# Fitting a nanobody to a bacterial sulfotransferase family protein

This site on a bacterial sulfotransferase family protein mixes charged side chains, aromatic rings and exposed backbone where helices, strands and loops meet. The chemical problem is to cover that surface while replacing the hydrogen bonds its polar groups would otherwise make with water.

Target: MISLQKHFLFVHIPKTAGNSIQTALRDYSEDQLVALRKEQDGIERFGLRNPKYNIKKHSTLAEYRDALENEQFRSLYKFSCVRNPWDRMVSYYFTPTQSPETWDRKKFRKMISKIVSVADYLRLDQDDEDPFTNVDYIMRFENLAEDFRTVCGKVGISAATLPRYNRSNREHYSKYYDDELRELVRTQFAAEIERFGYTFEER

Starting nanobody: EVQLVESGGGLVQTGDSLRLSCAASGSDIGNYFMAWFRQAPGKQRELVARVPFFGAAYYADFAKVRFTISRDTAKQTVYLQMSSLRPEDTAVYYCAVDRSSLDYWGQGTQVTVSS

A model of the two together, with the target as the first chain:
Amino acid sequence: MISLQKHFLFVHIPKTAGNSIQTALRDYSEDQLVALRKEQDGIERFGLRNPKYNIKKHSTLAEYRDALENEQFRSLYKFSCVRNPWDRMVSYYFTPTQSPETWDRKKFRKMISKIVSVADYLRLDQDDEDPFTNVDYIMRFENLAEDFRTVCGKVGISAATLPRYNRSNREHYSKYYDDELRELVRTQFAAEIERFGYTFEER
Amino acid sequence: EVQLVESGGGLVQTGDSLRLSCAASGSDIGNYFMAWFRQAPGKQRELVARVPFFGAAYYADFAKVRFTISRDTAKQTVYLQMSSLRPEDTAVYYCAVDRSSLDYWGQGTQVTVSS
């Protein structure tokens, strides 16, 4: 999401509350939240179009850099959101566009290997040692209301509130893991796990 | 660690100008956003202006005409030039820097504008 009015760039990483964030901030953005598919309302579930820039809903930071003029990209206040990767993978599996009624371990395992990490969403150069320094602020899904209030203050927005989430009524994410799947997520998403001190929490 | 020290606050009259300074020490802040915030009594802290290391500054609507943010990279210092001051500009002014959710704040400097 790009705001020329408030001079910010939000990198929407999938399954980190980005829909609620973009909905709350849409009046400050030139981005258009649109219904691209019949199951979307264009408000809470949406695609994205921008009339000026060749960007998409889940553009990486590097894709934003390539779509913007260099000075404009450098001048924007950049932020994103991170989530516990074990929780994020379960959230990804149960999206409405996948068949969420049945658990299939083989499908879940295949999905994990294809999901782009938070570190890779924020990477600008192949050899970036710490991609998280490429943005100015990173919200945590686990502290979203407070972190969103902080970001709003930093970008000069005083009255924005997040839409209330209906929490999934699925079990705690730990119920979907065995030792192999737990380790697969740990190794694939090691950068964000280490940077943010995430742990696998058994419940 | 980054330490921020604001200076240049004080008591002034309506219509006066004032220049605030914020000196950073401890670590190099070369890639950080630097900003000024203010907090009036009983109000929430609000953004005044922010400046990237490279590129144009951003101003809150109340500051666009009357205030100018600038930085001196060699001195690790950010400035806020305030002109045409009004009683509603009375606040504690804070300097801040941001990088990857590591934010640093100064202690604040009081600006009081009498009518």

Numbering runs sequentially along each chain, without an antibody scheme. All structures and outcomes here come from computation, not experiment. Each round changes the binder and compares it with the reference, meaning the best design so far.

## Round 1

The binder bearing G55->H/Y58->E/D98->L is predicted to underperform the reference. Y58 normally lies against target K6 and H7, hydrogen bonding to K6, while D98 forms a salt bridge with target K154. G55 only grazes target S75. The variant has no reliable pose, so its contacts are unknown, but losing both a ring and a charge pair is a plausible cause.

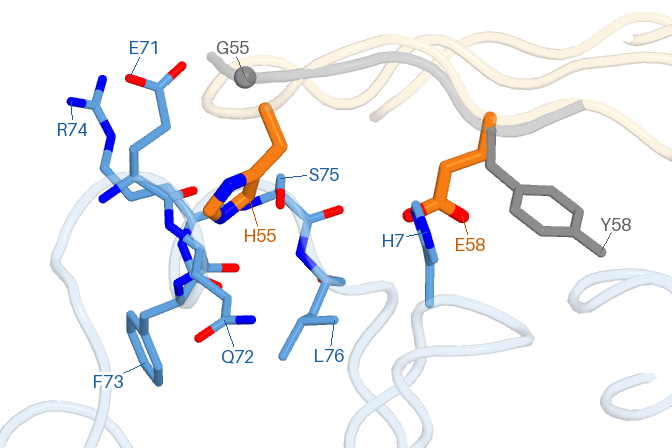
Y58->E and G55->H overlaid on the earlier pose near target H7 and S75, with old side chains gray, new ones orange and target residues blue. These views use one predicted model apiece and draw its polar contacts as dashes; the description keeps to bonds found in a majority of the models.

## Round 2

For G30->S/F54->K, predicted binding goes up. Position 30 makes no lasting target contact either way. In CDR2, K54 rests against target R74 just as F54 did, despite the like charges, and binder Y58 loses its hydrogen bond to target K6. These contacts don't explain the gain. This becomes the reference.

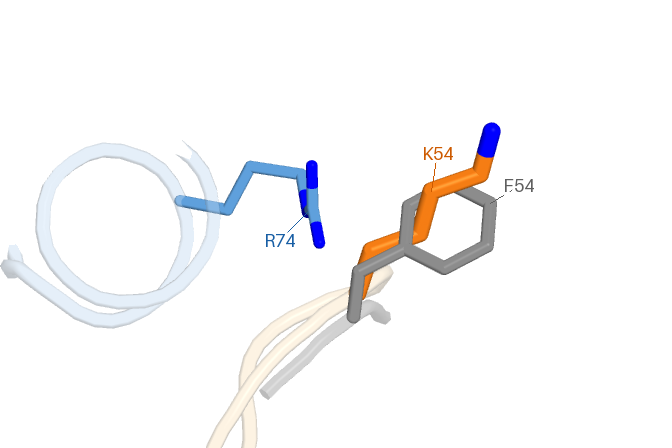
F54->K beside target R74.

## Round 3

Predicted binding with F33->S/D103->E worsens sharply, and the pose becomes uncertain. F33 in CDR1 covers target L76, Y77 and D136, a surface serine is probably too small to fill. Glutamate keeps the charge of D103 but lengthens its reach, which may disturb the salt bridge to target K154.

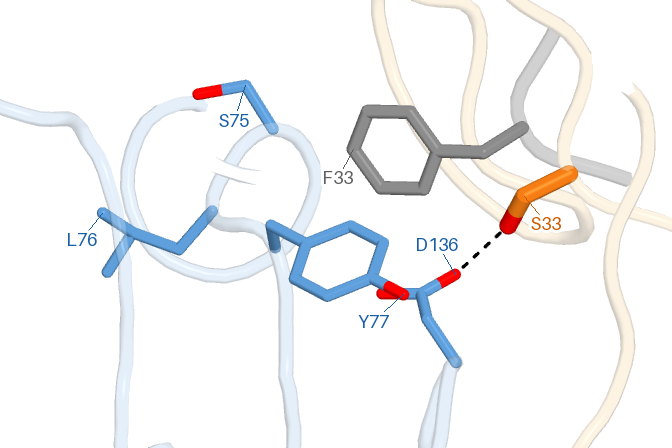
F33->S with target L76, Y77 and D136.

## Round 4

R50->L/S101->R is expected to weaken binding greatly. R50 in CDR2 hydrogen bonds to the backbone of target K6, H7 and K154, which leucine's side chain cannot do. S101 in CDR3 fits against target D136, Y137 and I138, where arginine may be too bulky. No dependable pose emerges to tell these effects apart.

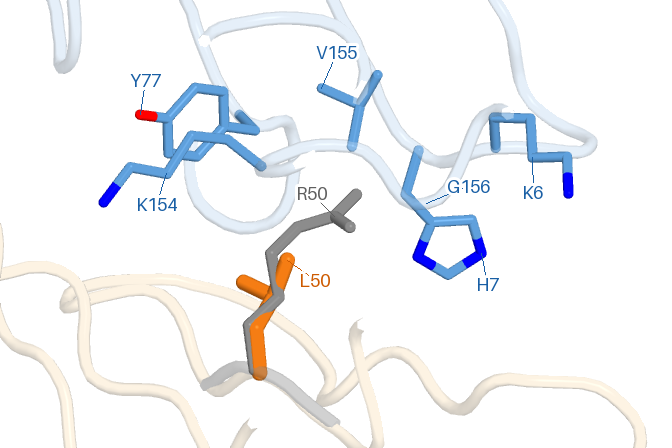
R50->L overlaid on the earlier pose, with target K6, H7, Y77 and K154.

## Round 5

According to the prediction, R99->H/S101->G makes the binder worse at holding the target, with no clear pose. In the reference, R99 leans on target T133 and S101 hydrogen bonds to the backbone of target I138. Glycine removes that hydroxyl and may loosen CDR3, though the histidine could contribute too.

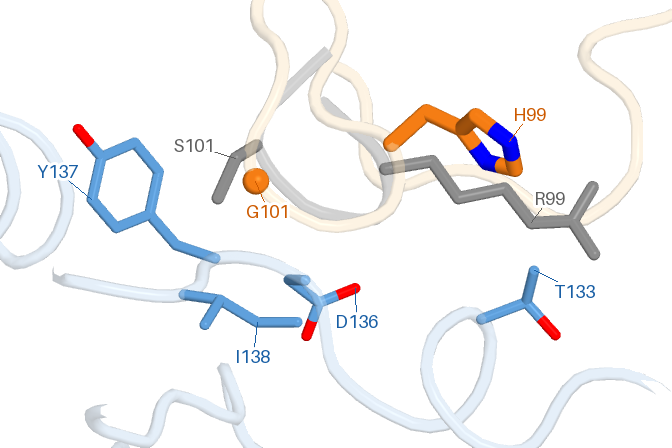
S101->G and R99->H near target T133, D136, Y137 and I138.

## Round 6

The binder bearing F53->G/D103->F is predicted to outperform the reference. Position 53 has no stable target contact before or after. At 103, the salt bridge to target K154 gives way to a ring against that lysine, whose long hydrocarbon stem can suit an aromatic partner.

Binder D98 gains a hydrogen bond to target Y77, and Y58 regains its bond to target K6. Meanwhile, binder F37 loses contact with target K154, and S100 loses bonds to the backbone of target F132 and V135. Neither change can take sole credit, and both carry forward.

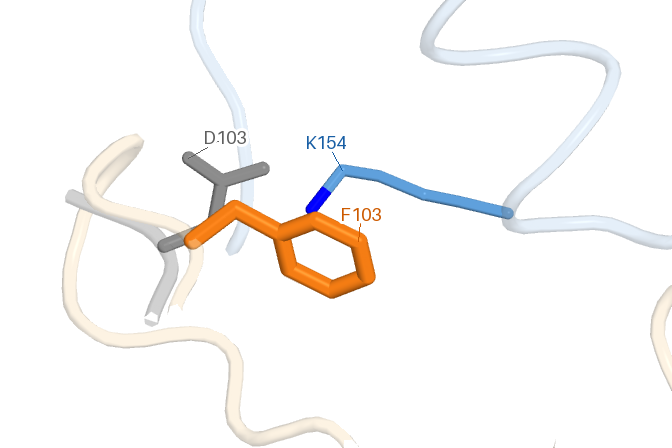
D103->F beside target K154.

## Round 7

For F33->N/K54->S, predicted binding drops steeply and the pose is unresolved. K54 by now only brushes target R74 and S75. The likelier cost is therefore at 33, where a small polar amide replaces the ring covering target L76 and Y77.

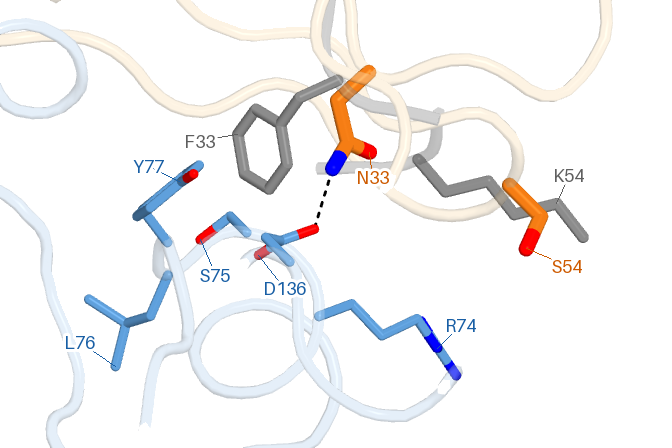
F33->N and K54->S near target R74, S75, L76 and Y77.

## Round 8

Predicted binding with F33->V/R50->M/S101->N worsens severely, leaving no trustworthy pose. Valine is hydrophobic but lacks the reach of F33 across target L76, Y77 and D136. Methionine cannot reproduce R50's backbone bonds, which now include target V155. Asparagine may crowd the spot S101 occupies beside target Y137.

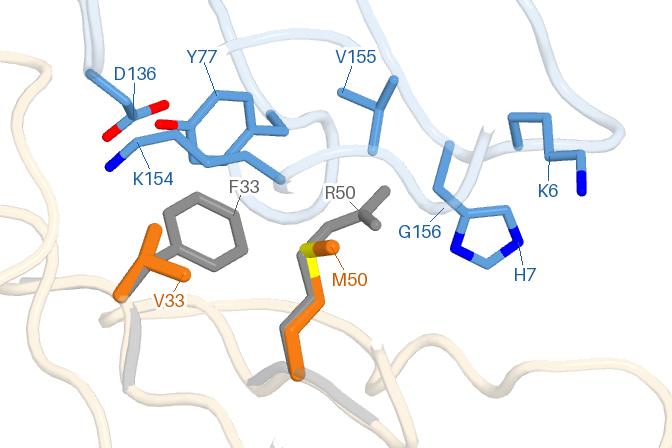
R50->M and F33->V overlaid on the earlier pose, with target K6, H7, Y77 and D136.

## Round 9

R50->K/D98->E is expected to weaken binding greatly, although both charges are preserved. Lysine lacks the broad guanidinium group with which R50 reaches several target backbone oxygens. Glutamate may overshoot the position from which D98 engages target Y77 and K154. Geometry seems to matter, but without a credible pose that remains an inference.

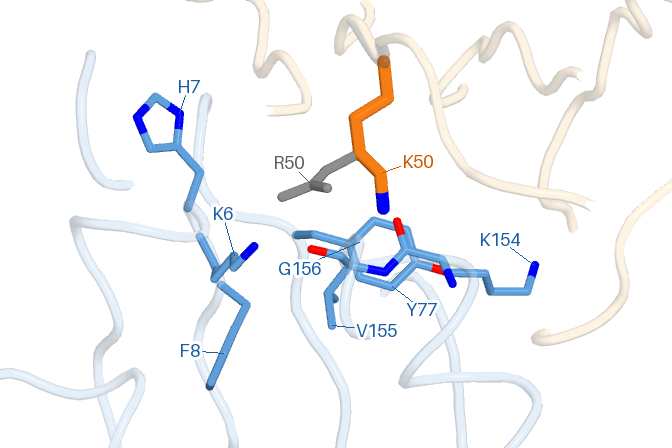
R50->K overlaid on the earlier pose, with target K6, H7, K154 and V155.

## Round 10

According to the prediction, A57->T/Y58->P/F103->W makes the binder much worse at holding the target, and no firm pose is found. A57 scarcely reaches target H7. Proline removes the Y58 ring from target K6 and H7 and may distort the binder's backbone, while tryptophan could be too large for F103's place against target K154.

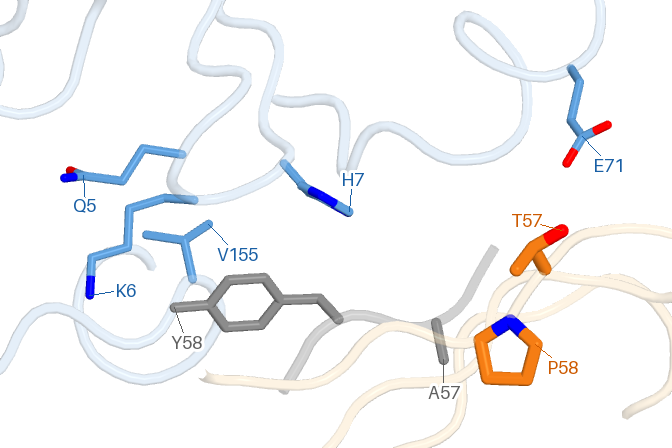
Y58->P and A57->T overlaid on the earlier pose, near target K6 and H7.

## Round 11

The binder bearing G55->T/F103->Y is predicted to fall far short of the reference, with its placement uncertain. G55 skims target E71 and S75, and a branched side chain may strain this part of CDR2. Tyrosine adds a hydroxyl, which needs room and a partner, to the ring beside target K154.

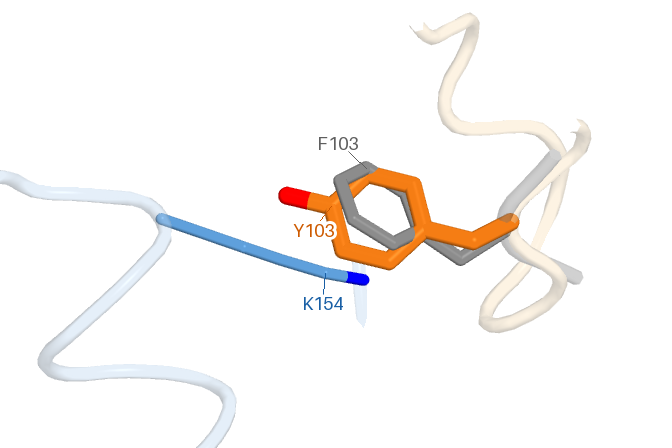
F103->Y beside target K154.

## Round 12

For N31->G/R99->M/L102->P, predicted binding goes up. None of the three original residues holds a lasting target contact in the reference, and afterward only M99 lightly touches target D136 and R195.

Their neighbors shift, however. Binder D98 now meets target D136, and S100 gains hydrogen bonds to the backbone of target F132 and V135, while S101 loses its backbone bond to target D136. The changes may help indirectly, perhaps through proline shaping CDR3. All three enter the reference.

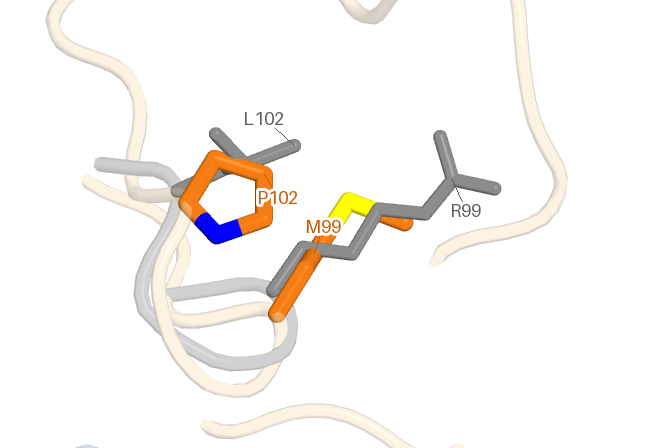
R99->M and L102->P, with no target residue close enough to be drawn.

## Round 13

Predicted binding with G55->A/S100->R/F103->Y worsens sharply. Here the new contacts can be read. A55 settles against target R74 and S75. R100 bonds to the backbone of target T133 and V135 but gives up S100's links to target F132, D136 and R195. Y103 stays on target K154 and bonds to its backbone, but lacks F103's contacts with target Y137 and T150.

Binder Y58 and S101 gain hydrogen bonds elsewhere, yet F33 leaves target L76, and R50 loses target Y77 and its bond to the K154 backbone. The new bonds apparently fail to make up for the disturbed fit.

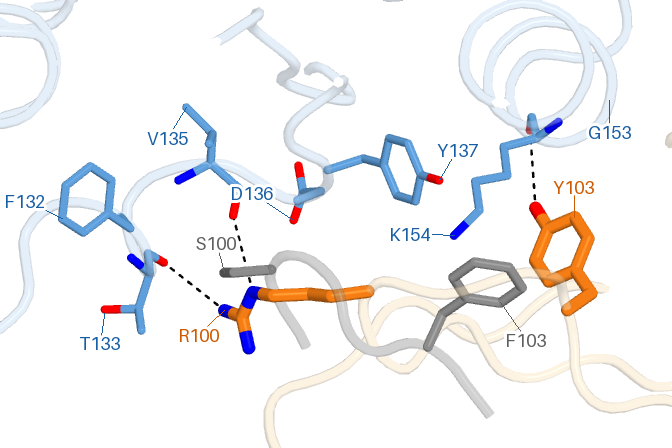
S100->R and F103->Y with target F132, T133, V135, D136 and K154.

## Round 14

R50->K/D98->N is expected to weaken binding greatly, and it yields no convincing pose. Asparagine is about the size of D98 but cannot form its salt bridge with target K154. Lysine again offers less than arginine to the target's backbone, so this doesn't isolate the charge at 98.

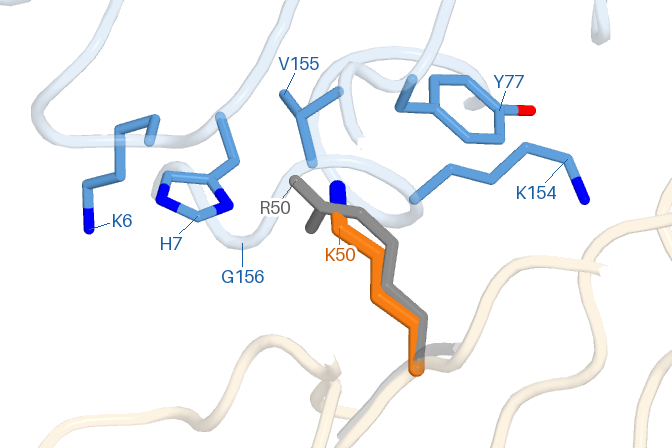
R50->K overlaid on the earlier pose, with target K6, H7, Y77 and K154.

## Round 15

According to the prediction, A56->K/D98->L makes the binder much worse at holding the target, with the pose undetermined. A56 bonds through its backbone to target S75, an approach that a long side chain might obstruct. Leucine can supply neither D98's hydrogen bond to target Y77 nor its pairing with target K154.

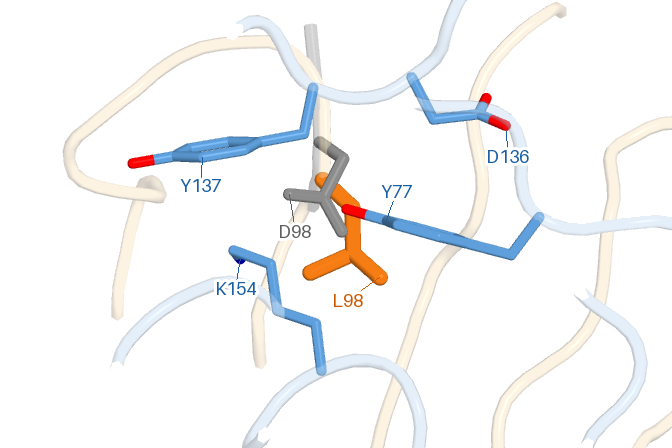
D98->L overlaid on the earlier pose, with target Y77, D136 and K154.

## Round 16

The binder bearing F33->Y/K54->T/D98->Y is predicted to do far worse than the reference and has no settled pose. K54 hardly contacts target R74. F33 and D98 both touch target Y77 and D136, so enlarging both may crowd one patch, besides removing the salt bridge to target K154.

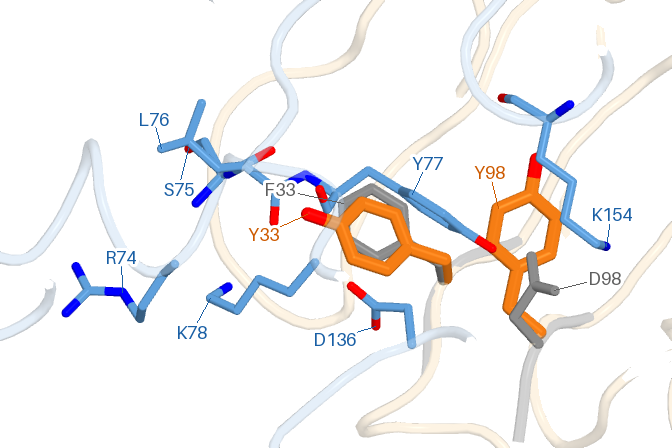
D98->Y and F33->Y overlaid on the earlier pose, near target L76, Y77, D136 and K154.

## Round 17

For R50->Y/G55->L/Y58->D, predicted binding drops steeply, and the binder cannot be placed with confidence. Tyrosine is unlikely to replace R50's spread of backbone bonds, and leucine adds bulk near target E71 and S75. Aspartate at 58 could in principle pair with target K6, but sacrifices the ring lying on K6 and H7.

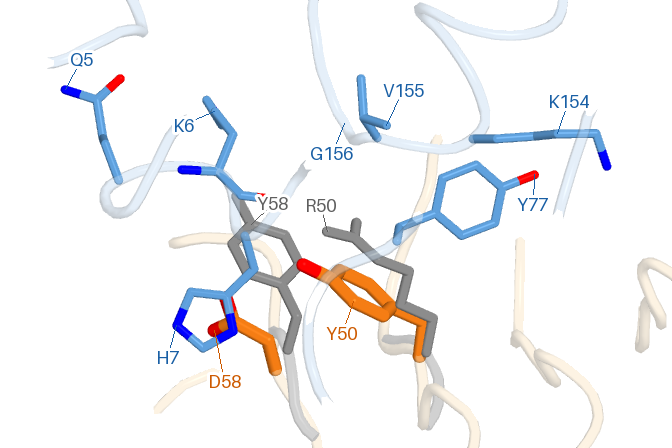
R50->Y and Y58->D overlaid on the earlier pose, with target K6, H7 and K154.

## Round 18

Predicted binding with A56->V/Y58->F/D98->L worsens severely, without a reliable pose. Phenylalanine looks mild, since Y58 in this reference rests on target K6 and H7 without a hydrogen bond. Valine may hinder the approach to target S75, but the stronger suspect is again the loss of D98's polar links to target Y77 and K154.

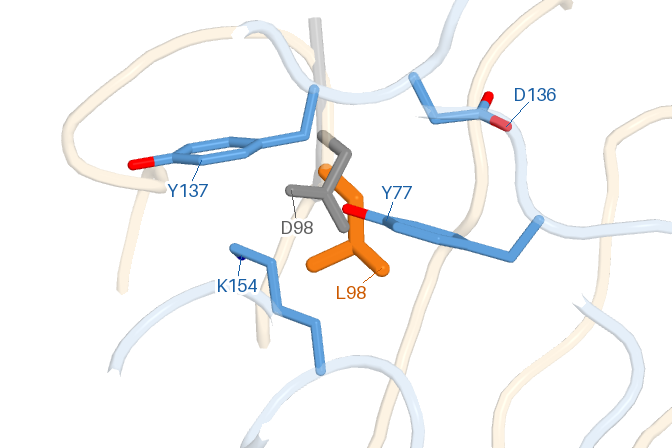
D98->L overlaid on the earlier pose, with target Y77, Y137 and K154.

## What this target wants

The best design comes from round 12 and carries G30->S/N31->G/F53->G/F54->K/R99->M/L102->P/D103->F. It is predicted to bind far better than the start, with a confidently modeled interface.

Final nanobody: EVQLVESGGGLVQTGDSLRLSCAASGSDISGYFMAWFRQAPGKQRELVARVPGKGAAYYADFAKVRFTISRDTAKQTVYLQMSSLRPEDTAVYYCAVDMSSPFYWGQGTQVTVSS

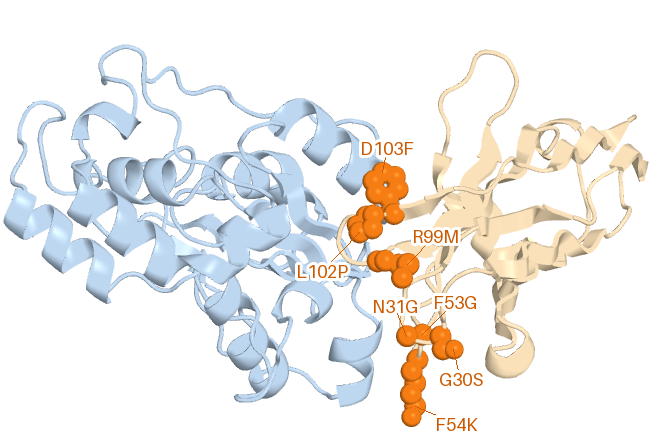
The whole final complex, with the target pale blue, the binder pale orange and side chains that differ from the start as orange spheres.

The predictions favor a precise polar core. Binder R50 bonds to the backbone of target K6, H7, K154 and V155, and D98 engages target Y77 and K154. Small serines at binder 100 and 101 follow the target backbone between F132 and I138, while the backbone of A56 bonds to target S75.

Around that core they favor aromatic rings: binder F33 on target L76, Y77 and D136, Y58 on K6 and H7, and F103 on Y137, T150 and K154. In the framework, binder F37 covers target G153 and K154, and L47 meets target G156.

Changes come in groups, so individual preferences remain inferences. Still, every variant that replaces binder F33, R50, Y58, D98, S100 or S101 fares worse in prediction, as does every one that enlarges G55, A56 or F103, so these are the changes to avoid. The predicted gains come with changes at peripheral loop positions and with a plain phenyl ring against target K154, while binder D98 keeps the salt bridge.